The target is a bacterial DUF1573 domain-containing protein.

Target sequence: MARGKVTHRYPIRNAGTEPISIRKIYTSCMCTTAALVKGGKTSEAYGMPGHTPIPTINVPMNPKEEAFIEVIFDPAAHGPAGVGPIERVVTIENSAGPPLELAFAALVSP

Starting minibinder: SRIIVVLYFGSTDNRGLLLVEFSTFIERAKKMGATEEEIKELLPRLRRYISDELYREMKELIEEFFRNQ

Computed backbone of the complex, before any changes:
């Protein structure tokens, strides 16, 4: 049985010349949550659509502004069924165009 | 038993940073008991999120790491 949760912060940046708005953050699995870390503040953790509510938010990112997406993965969430190689995706809907997708893969040991 | 995680940036076109992070993952995974075969099984799962060029480079990094110096 795997132990402990895994945390990683993905840096993100508005590399464009126009302000953008982050509109939704959600994950591909109930084992994974994501939060926006910006300006010294961490948002609530967002999860999988259908498992938890996914609110529409309106967080601005001006040109050259930086933030992090803090992802927490619980490899034990599916018990024995969660053992082995997996992949998960965090999706960030935004005003600049197609969603930003932050993917990871993991090898979960018994 | 231990958890081995590979983390990648989907929005950042910084191939050098991604390859450095992946090399670090390989080293950590080996120390935690992962085999070359187990690590190689992760790449197909990332296939649609990374370019063909990056995929080949990551595969080469795994093979080079396990070749034993």
């Amino acid at each position: 049985m795997a132990r402990g949760k895994v945390t990683h912060r993905y840096p993100i940046r508005n590399a464009g010349t126009e302000p953008i708005s982050i509109r939704k953050i959600y994950t591909s699995c109930m084992c994974t949550t994501a939060a926006l870390v910006k300006g010294g503040k961490t948002s609530e953790a967002y999860g999988m659509p259908g498992h938890t509510p996914i609110p529409t938010i309106n967080v601005p990112m001006n040109p050259k502004e930086e933030a992090f997406i803090e992802v927490i993965f619980d490899p034990a969430a599916h018990g024995p069924a969660g053992v082995g190689p997996i992949e998960r995706v965090v999706t960030i809907e935004n005003s600049a165009g197609p969603p930003l997708e932050l993917a990871f893969a993991a090898l979960v040991s018994p | 038993s231990r958890i081995i995680v590979v983390l990648y940036f989907g929005s950042t076109d910084n191939r050098g940073l991604l390859l450095v992070e992946f090399s670090t993952f390989i080293e950590r995974a080996k120390k935690m008991g992962a085999t070359e075969e187990e690590i190689k099984e992760l790449l197909p799962r990332l296939r649609r999120y990374i370019s063909d060029e990056l995929y080949r480079e990551m595969k080469e990094l795994i093979e080079e790491f396990f070749r034993n110096q």

All structures and binding outcomes here are computed predictions, not experimental measurements.

The starting design, our current lead, has no reliable pose on the target. Does p.Glu38Tyr, in its second helix, make it less effective at binding?

No; it is predicted to be about equally effective. Trading a charge for an aromatic ring leaves the pose unresolved, and the substitution is dropped.

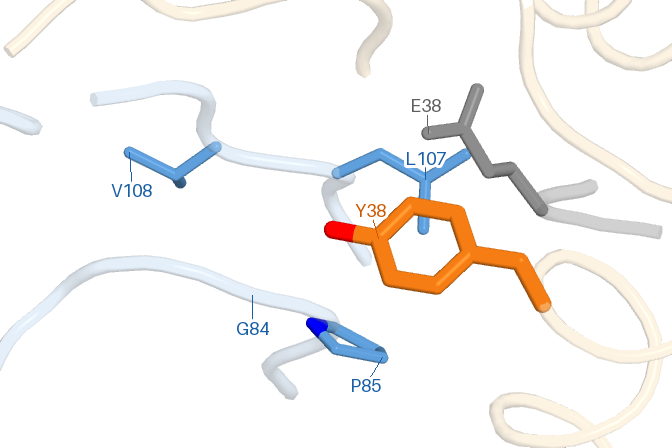
p.Glu38Tyr near target Pro85 and Leu107, with the old side chain gray, the new one orange and target residues blue. In every panel, a dashed line is a polar contact in that particular model; the text goes by what most predictions agree on, which may be fewer bonds.

The binder's strand residues Ile4, Leu7 and Gly10 have no established contacts. Does p.Ile4Val + p.Leu7Met + p.Gly10Asp help, hurt or stay neutral?

It is neutral in the prediction. Val4 rests against target Pro75 and Val108, Met7 forms a backbone hydrogen bond with target Ala105, and Asp10 grazes target Glu101 and Leu102. Contacts appear without a clear gain, so the lead stays.

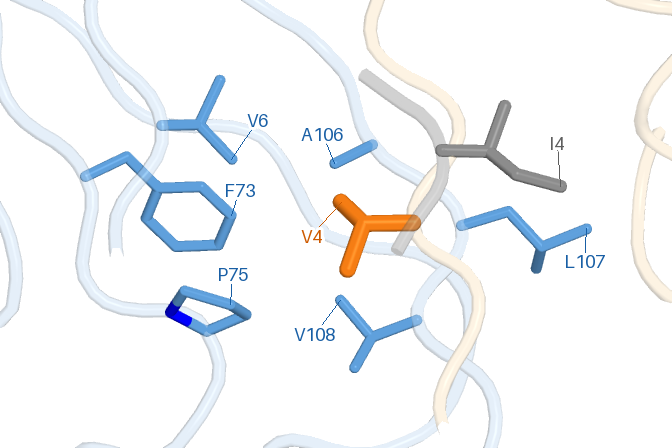
p.Ile4Val with target Pro75 and Val108.

Binder Arg2, on the strand, and Met32, in the first helix, also lack defined partners. What does p.Arg2Tyr + p.Met32Ile do to the interaction?

Nothing notable is predicted. Tyr2 lies among target residues including Ala76, Val83 and Pro110 and hydrogen-bonds to the Gly79 backbone, while Ile32 finds no steady contact. Neither is kept.

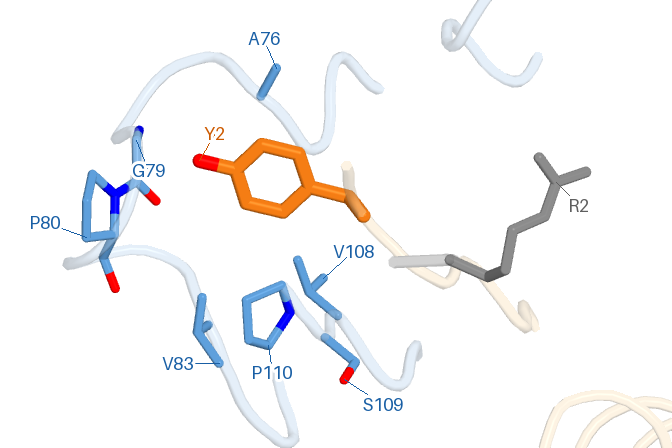
p.Arg2Tyr near target Ala76, Gly79 and Pro110, with the old binder laid onto the new pose.

Tyr49 sits in the second helix of the still unplaced binder. Does p.Tyr49Val make the design less effective?

Yes, predicted binding is weaker. Neither version has a trustworthy pose, so contacts cannot explain it, though valine is smaller and generally less suited to helices. Tyr49 stays.

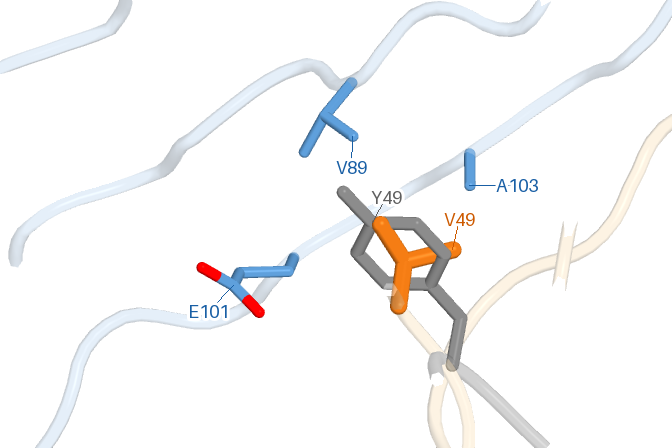
p.Tyr49Val with target Val89, Glu101 and Ala103.

With binder Leu7 and Gly10 still lacking known contacts, how does p.Leu7Met + p.Gly10Ser rate: helpful, harmful or neutral?

Helpful, by prediction, and this becomes the current lead. Met7 pairs its backbone with target Ala105, and Ser10 packs against target Leu102. Serine may steady the strand better than flexible glycine, without placing aspartate's charge near target Glu101, but this round does not separate the substitutions.

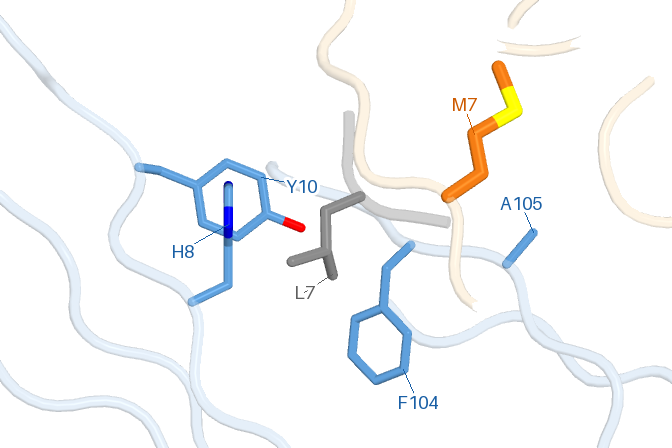
p.Leu7Met with target Phe104 and Ala105.

Binder Ile4 now packs against target Val6 and Pro75. What does p.Ile4Val do to the interaction?

The modelled interaction holds. Val4 keeps target Pro75 and exchanges Val6 for Val108. Both side chains are branched, nonpolar and comfortable in strands, which may explain the tie. The lead is unchanged.

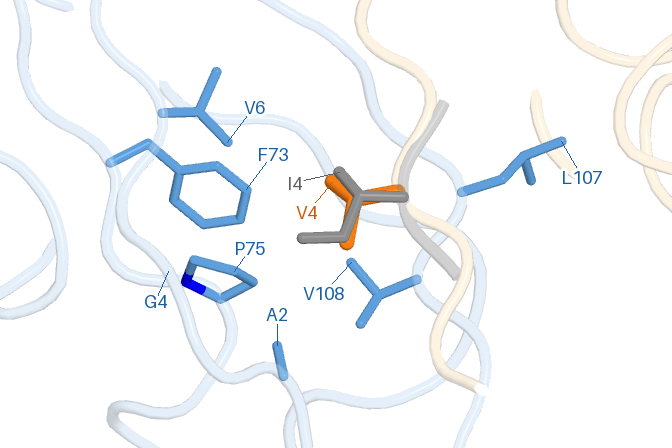
p.Ile4Val with target Val6, Pro75 and Val108.

The binder's strand residue Tyr8 lies against target His8, Tyr10 and Phe104. Does p.Tyr8Gln weaken binding?

Yes, binding is expected to weaken, and the pose becomes uncertain. A flexible amide probably cannot replace a flat ring in this aromatic patch. Tyr8 is retained.

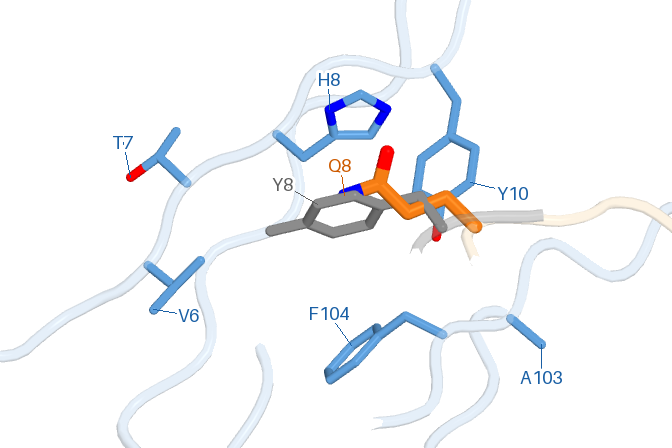
p.Tyr8Gln with target His8, Tyr10 and Phe104.

Binder Arg2 touches target Pro75, Tyr8 occupies the aromatic patch, and Phe9 backbone-pairs with target Ala103 while packing on it and Phe104. Does p.Arg2Asp + p.Tyr8Phe + p.Phe9Tyr help, hurt or neither?

It hurts predicted binding and is discarded. No dependable pose remains. The charge reversal, the hydroxyl removed at position 8 or the one added at 9 could each be responsible.

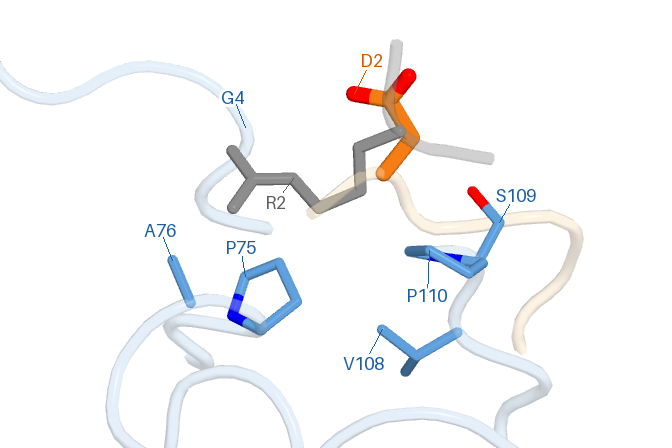
p.Arg2Asp with target Pro75, Ser109 and Pro110.

Binder Tyr49 hydrogen-bonds to target Glu87 and packs against it and Ala103. What does p.Tyr49Phe do to the interaction?

It tightens the predicted interaction and gives a new lead. Phe49 loses the hydrogen bond but keeps the packing and extends it to target Val89 and Glu101, while binder Val5 gains target Leu107. Given valine's earlier result, the ring seems to matter more than the hydroxyl.

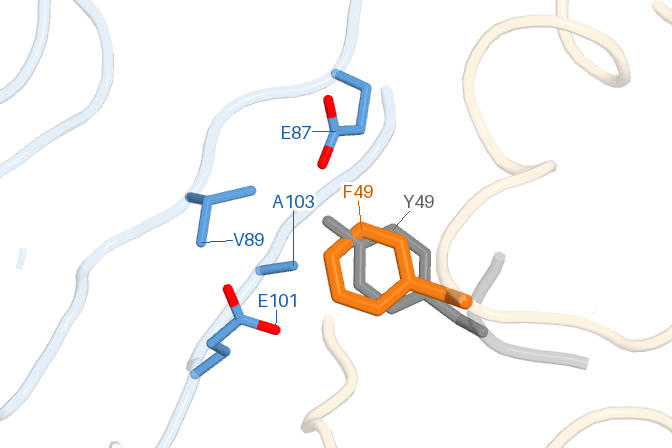
p.Tyr49Phe with target Glu87, Val89, Glu101 and Ala103.

Binder Ser10 packs on target Leu102, and Leu46, in the second helix, skims target Glu87 and Ala105. Is p.Ser10Gly + p.Leu46Met less effective?

Yes, far less in the prediction, so both are rejected. Met46 packs on target Ala105, but Gly10 only brushes the target, and binder Ser11 loses its backbone bond to target Glu101. Glycine may let the strand's end fray, though methionine could share the blame.

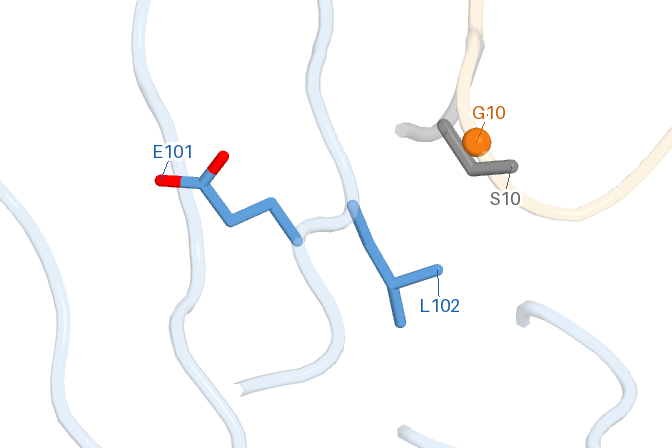
p.Ser10Gly with target Glu101 and Leu102.

In the binder's second helix, Glu41 grazes target Pro85 and Arg45 hydrogen-bonds to that proline's backbone. Is p.Glu41Asp + p.Arg45Gly helpful, harmful or neutral?

Very harmful to computed binding, leaving no credible pose. Glycine cannot make arginine's side-chain bond, and both replacements tend to destabilize helices, so either may contribute. The lead stands.

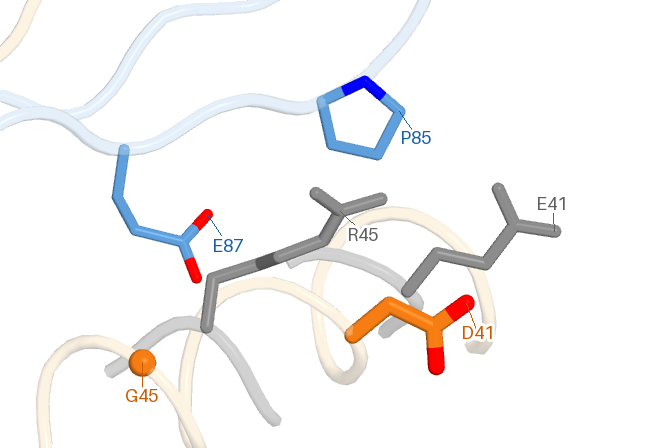
p.Glu41Asp + p.Arg45Gly with target Pro85 and Glu87.

Binder Arg2 backbone-pairs with target Ser109, Val5 pairs with and packs on target Leu107, and Ile39, in the second helix, just reaches Leu107. What does p.Arg2Tyr + p.Val5Ala + p.Ile39Ala do?

It tightens the modelled interaction, and all are carried forward. Tyr2 keeps the pairing and adds packing on Ser109, Ala5 retains only its backbone bond, and Ala39 has no steady contact. The added ring or reduced crowding near Leu107 might be the cause.

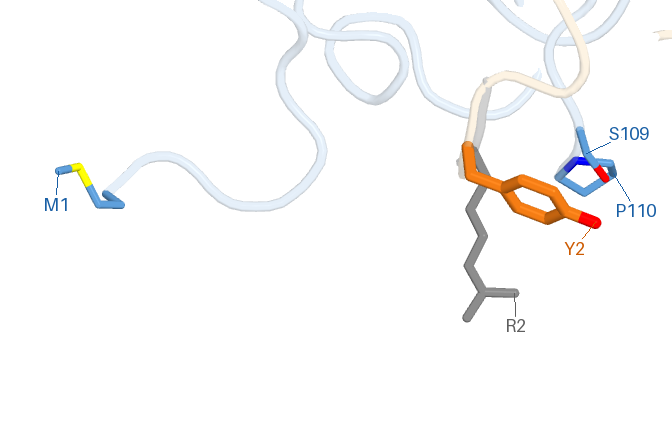
p.Arg2Tyr with target Ser109 and Pro110.

Binder Tyr8 still meets target His8, Tyr10 and Phe104, and the loop residue Thr12 brushes target Leu100. Does p.Tyr8His + p.Thr12Glu make binding less effective?

Yes, predicted binding falls sharply and the pose becomes unreliable. A smaller ring could weaken packing, or the new glutamate could be unwelcome near target Leu100 and Glu101. Neither is adopted.

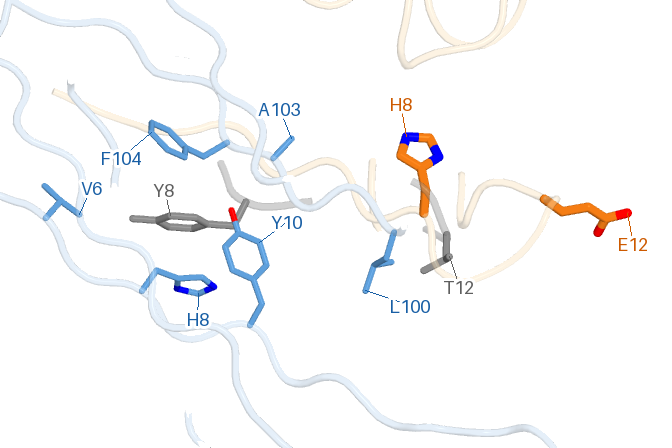
p.Tyr8His + p.Thr12Glu near target His8, Tyr10, Leu100 and Phe104, with the variant laid onto the earlier pose.

Binder Met32 makes no lasting contact with the target. How does p.Met32Ile rate on its own?

It hurts predicted binding greatly and is dropped. Ile32 skims target Leu107 and Ser109. Binder Tyr2 leaves its pairing with Ser109 for target Pro75, Ala76 and Gly79, and binder Ile3 loses target Val6 and Phe73. A branched helix residue may displace the strand's start, a cost perhaps hidden earlier, when the lead had no settled pose.

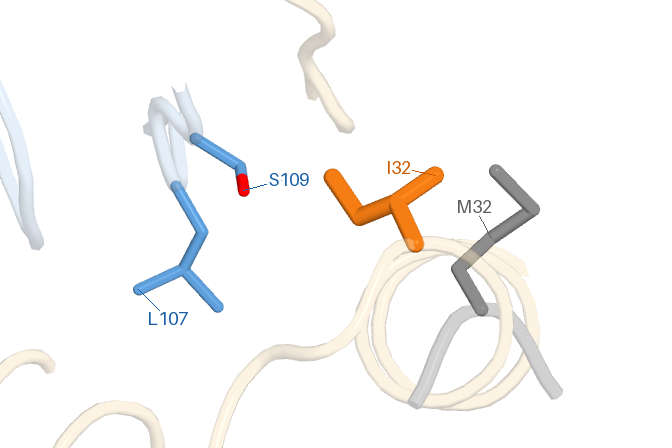
p.Met32Ile with target Leu107 and Ser109.

Binder Leu42, in the second helix, packs against target Pro85 and Ala105. What does p.Leu42Val do to the interaction?

The interaction is predicted to tighten, making this the current lead. Val42 packs on target Leu107 instead, and binder Glu41 now rests on Pro85. The shorter side chain may let the helix settle closer.

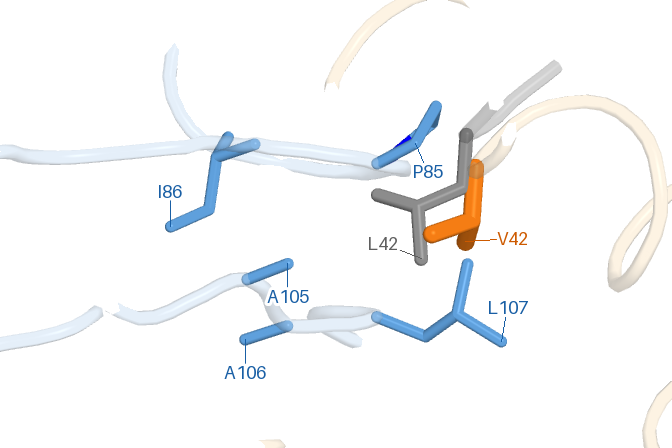
p.Leu42Val with target Pro85, Ala105 and Leu107.

Binder Ile3 contacts target Val6, Phe73 and Pro75, binder Val6 contacts target Phe104 and Ala106, and Tyr8 fills the aromatic patch. Is p.Ile3Arg + p.Val6Ile + p.Tyr8His less effective?

No; it is about equally effective in the model, and the lead stays. The binder's Ile6 and His8 keep their predecessors' partners, so histidine can fit here, casting suspicion on the earlier Glu12. Arg3 trades nonpolar packing for hydrogen bonds to target Ser109 and Pro110, perhaps offsetting the pairing lost by binder Tyr2 and Ile4.

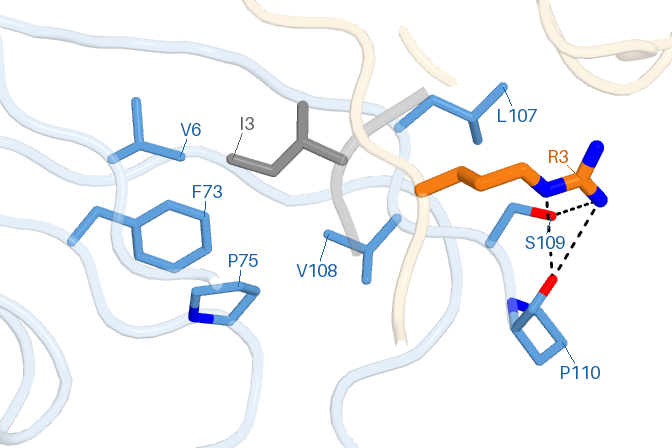
p.Ile3Arg with target Phe73, Pro75, Ser109 and Pro110.

Binder Tyr2 pairs with and packs on target Ser109, while Ala34, in a loop, lightly touches target Leu107. Does p.Tyr2Asp + p.Ala34Met help, hurt or neither?

It badly hurts predicted binding, leaving the pose undefined, and is rejected. Aspartate removes the ring and is poor in strands, while methionine may crowd Leu107. Asp2 has twice accompanied a loss, but never alone.

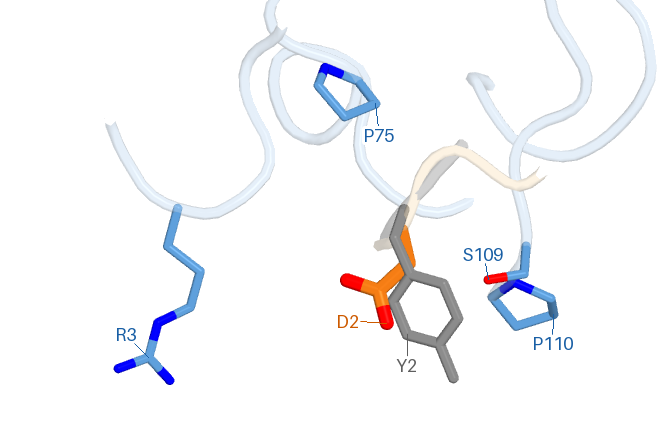
p.Tyr2Asp with target Pro75, Ser109 and Pro110.

Binder Ile4 backbone-pairs with target Leu107 and packs on it and Ser109, while Phe25, in the first helix, touches target Ala106 and Leu107. What does p.Ile4Met + p.Phe25Ile do?

It greatly loosens the computed interaction, and no convincing pose survives. Losing a branched strand residue, an aromatic support or both may undo the packing around Leu107. The lead is kept.

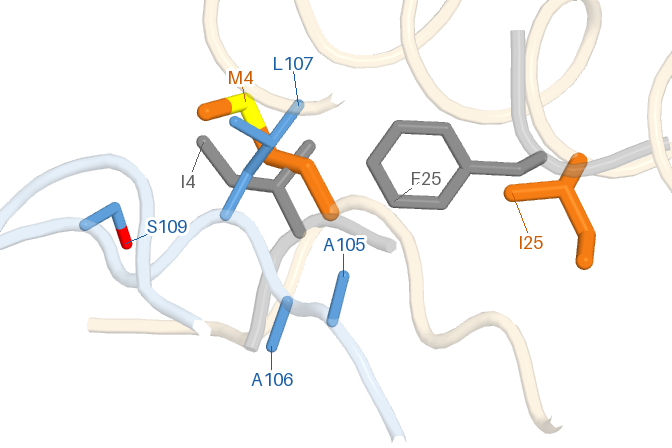
p.Ile4Met + p.Phe25Ile with target Ala106, Leu107 and Ser109.

Binder Ile4 still holds target Leu107 and Ser109, and binder Val6 lies on target Phe104 and Ala106. Does p.Ile4Val + p.Val6Ile make the design less effective?

No, it is predicted to be more effective, and both are kept. Each retains its partners, and binder Phe25 loses target Leu107, so contacts do not explain the gain. Each appeared earlier in neutral rounds; together they may distribute bulk better.

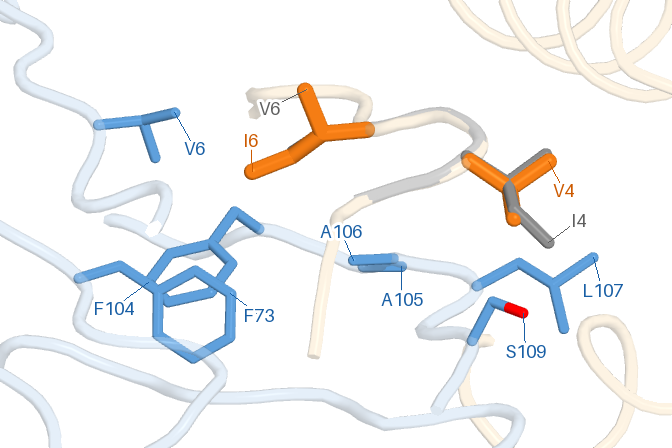
p.Ile4Val + p.Val6Ile with target Phe104, Ala106, Leu107 and Ser109.

This design is the best overall, with a confidently modelled interface and far better predicted binding than the start: SYIVAIMYFSSTDNRGLLLVEFSTFIERAKKMGATEEEAKEVLPRLRRFISDELYREMKELIEEFFRNQ

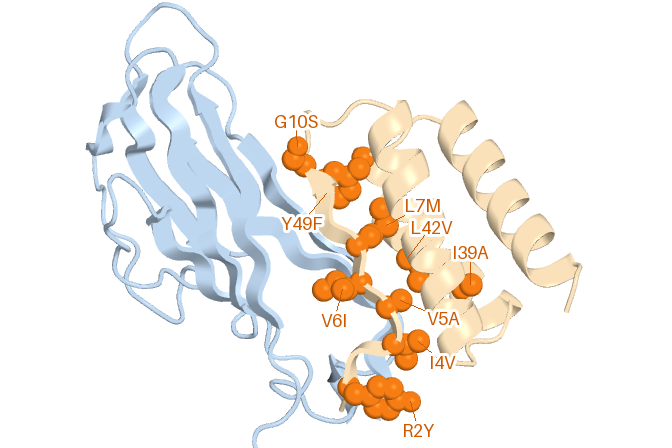
The final complex, with the target pale blue, the binder pale orange and side chains that differ from the start as orange spheres.

What does this target want from a binder?

The predictions favor a strand that pairs its backbone with target Glu101, Ala103, Ala105, Leu107 and Ser109. Along it, they favor tyrosine at binder position 2, branched nonpolar residues at 3, 4 and 6, and a ring at 8 against target His8, Tyr10 and Phe104. Binder Ala5, Met7, Phe9, Ser10 and Ser11 complete that edge.

From the binder's helices, the best model uses Phe25 on target Ala106, a compact Val42, Glu41 and Arg45 at target Pro85, Arg48 in a salt bridge with target Glu101, and Phe49 over target Glu87 and Ala103.

The predictions disfavor binder Gln8, Ile32 and Val49, each tested alone. Asp2, Met4, Gly10, Glu12, Ile25 and Gly45 also merit caution, although their losses came in combination with other substitutions.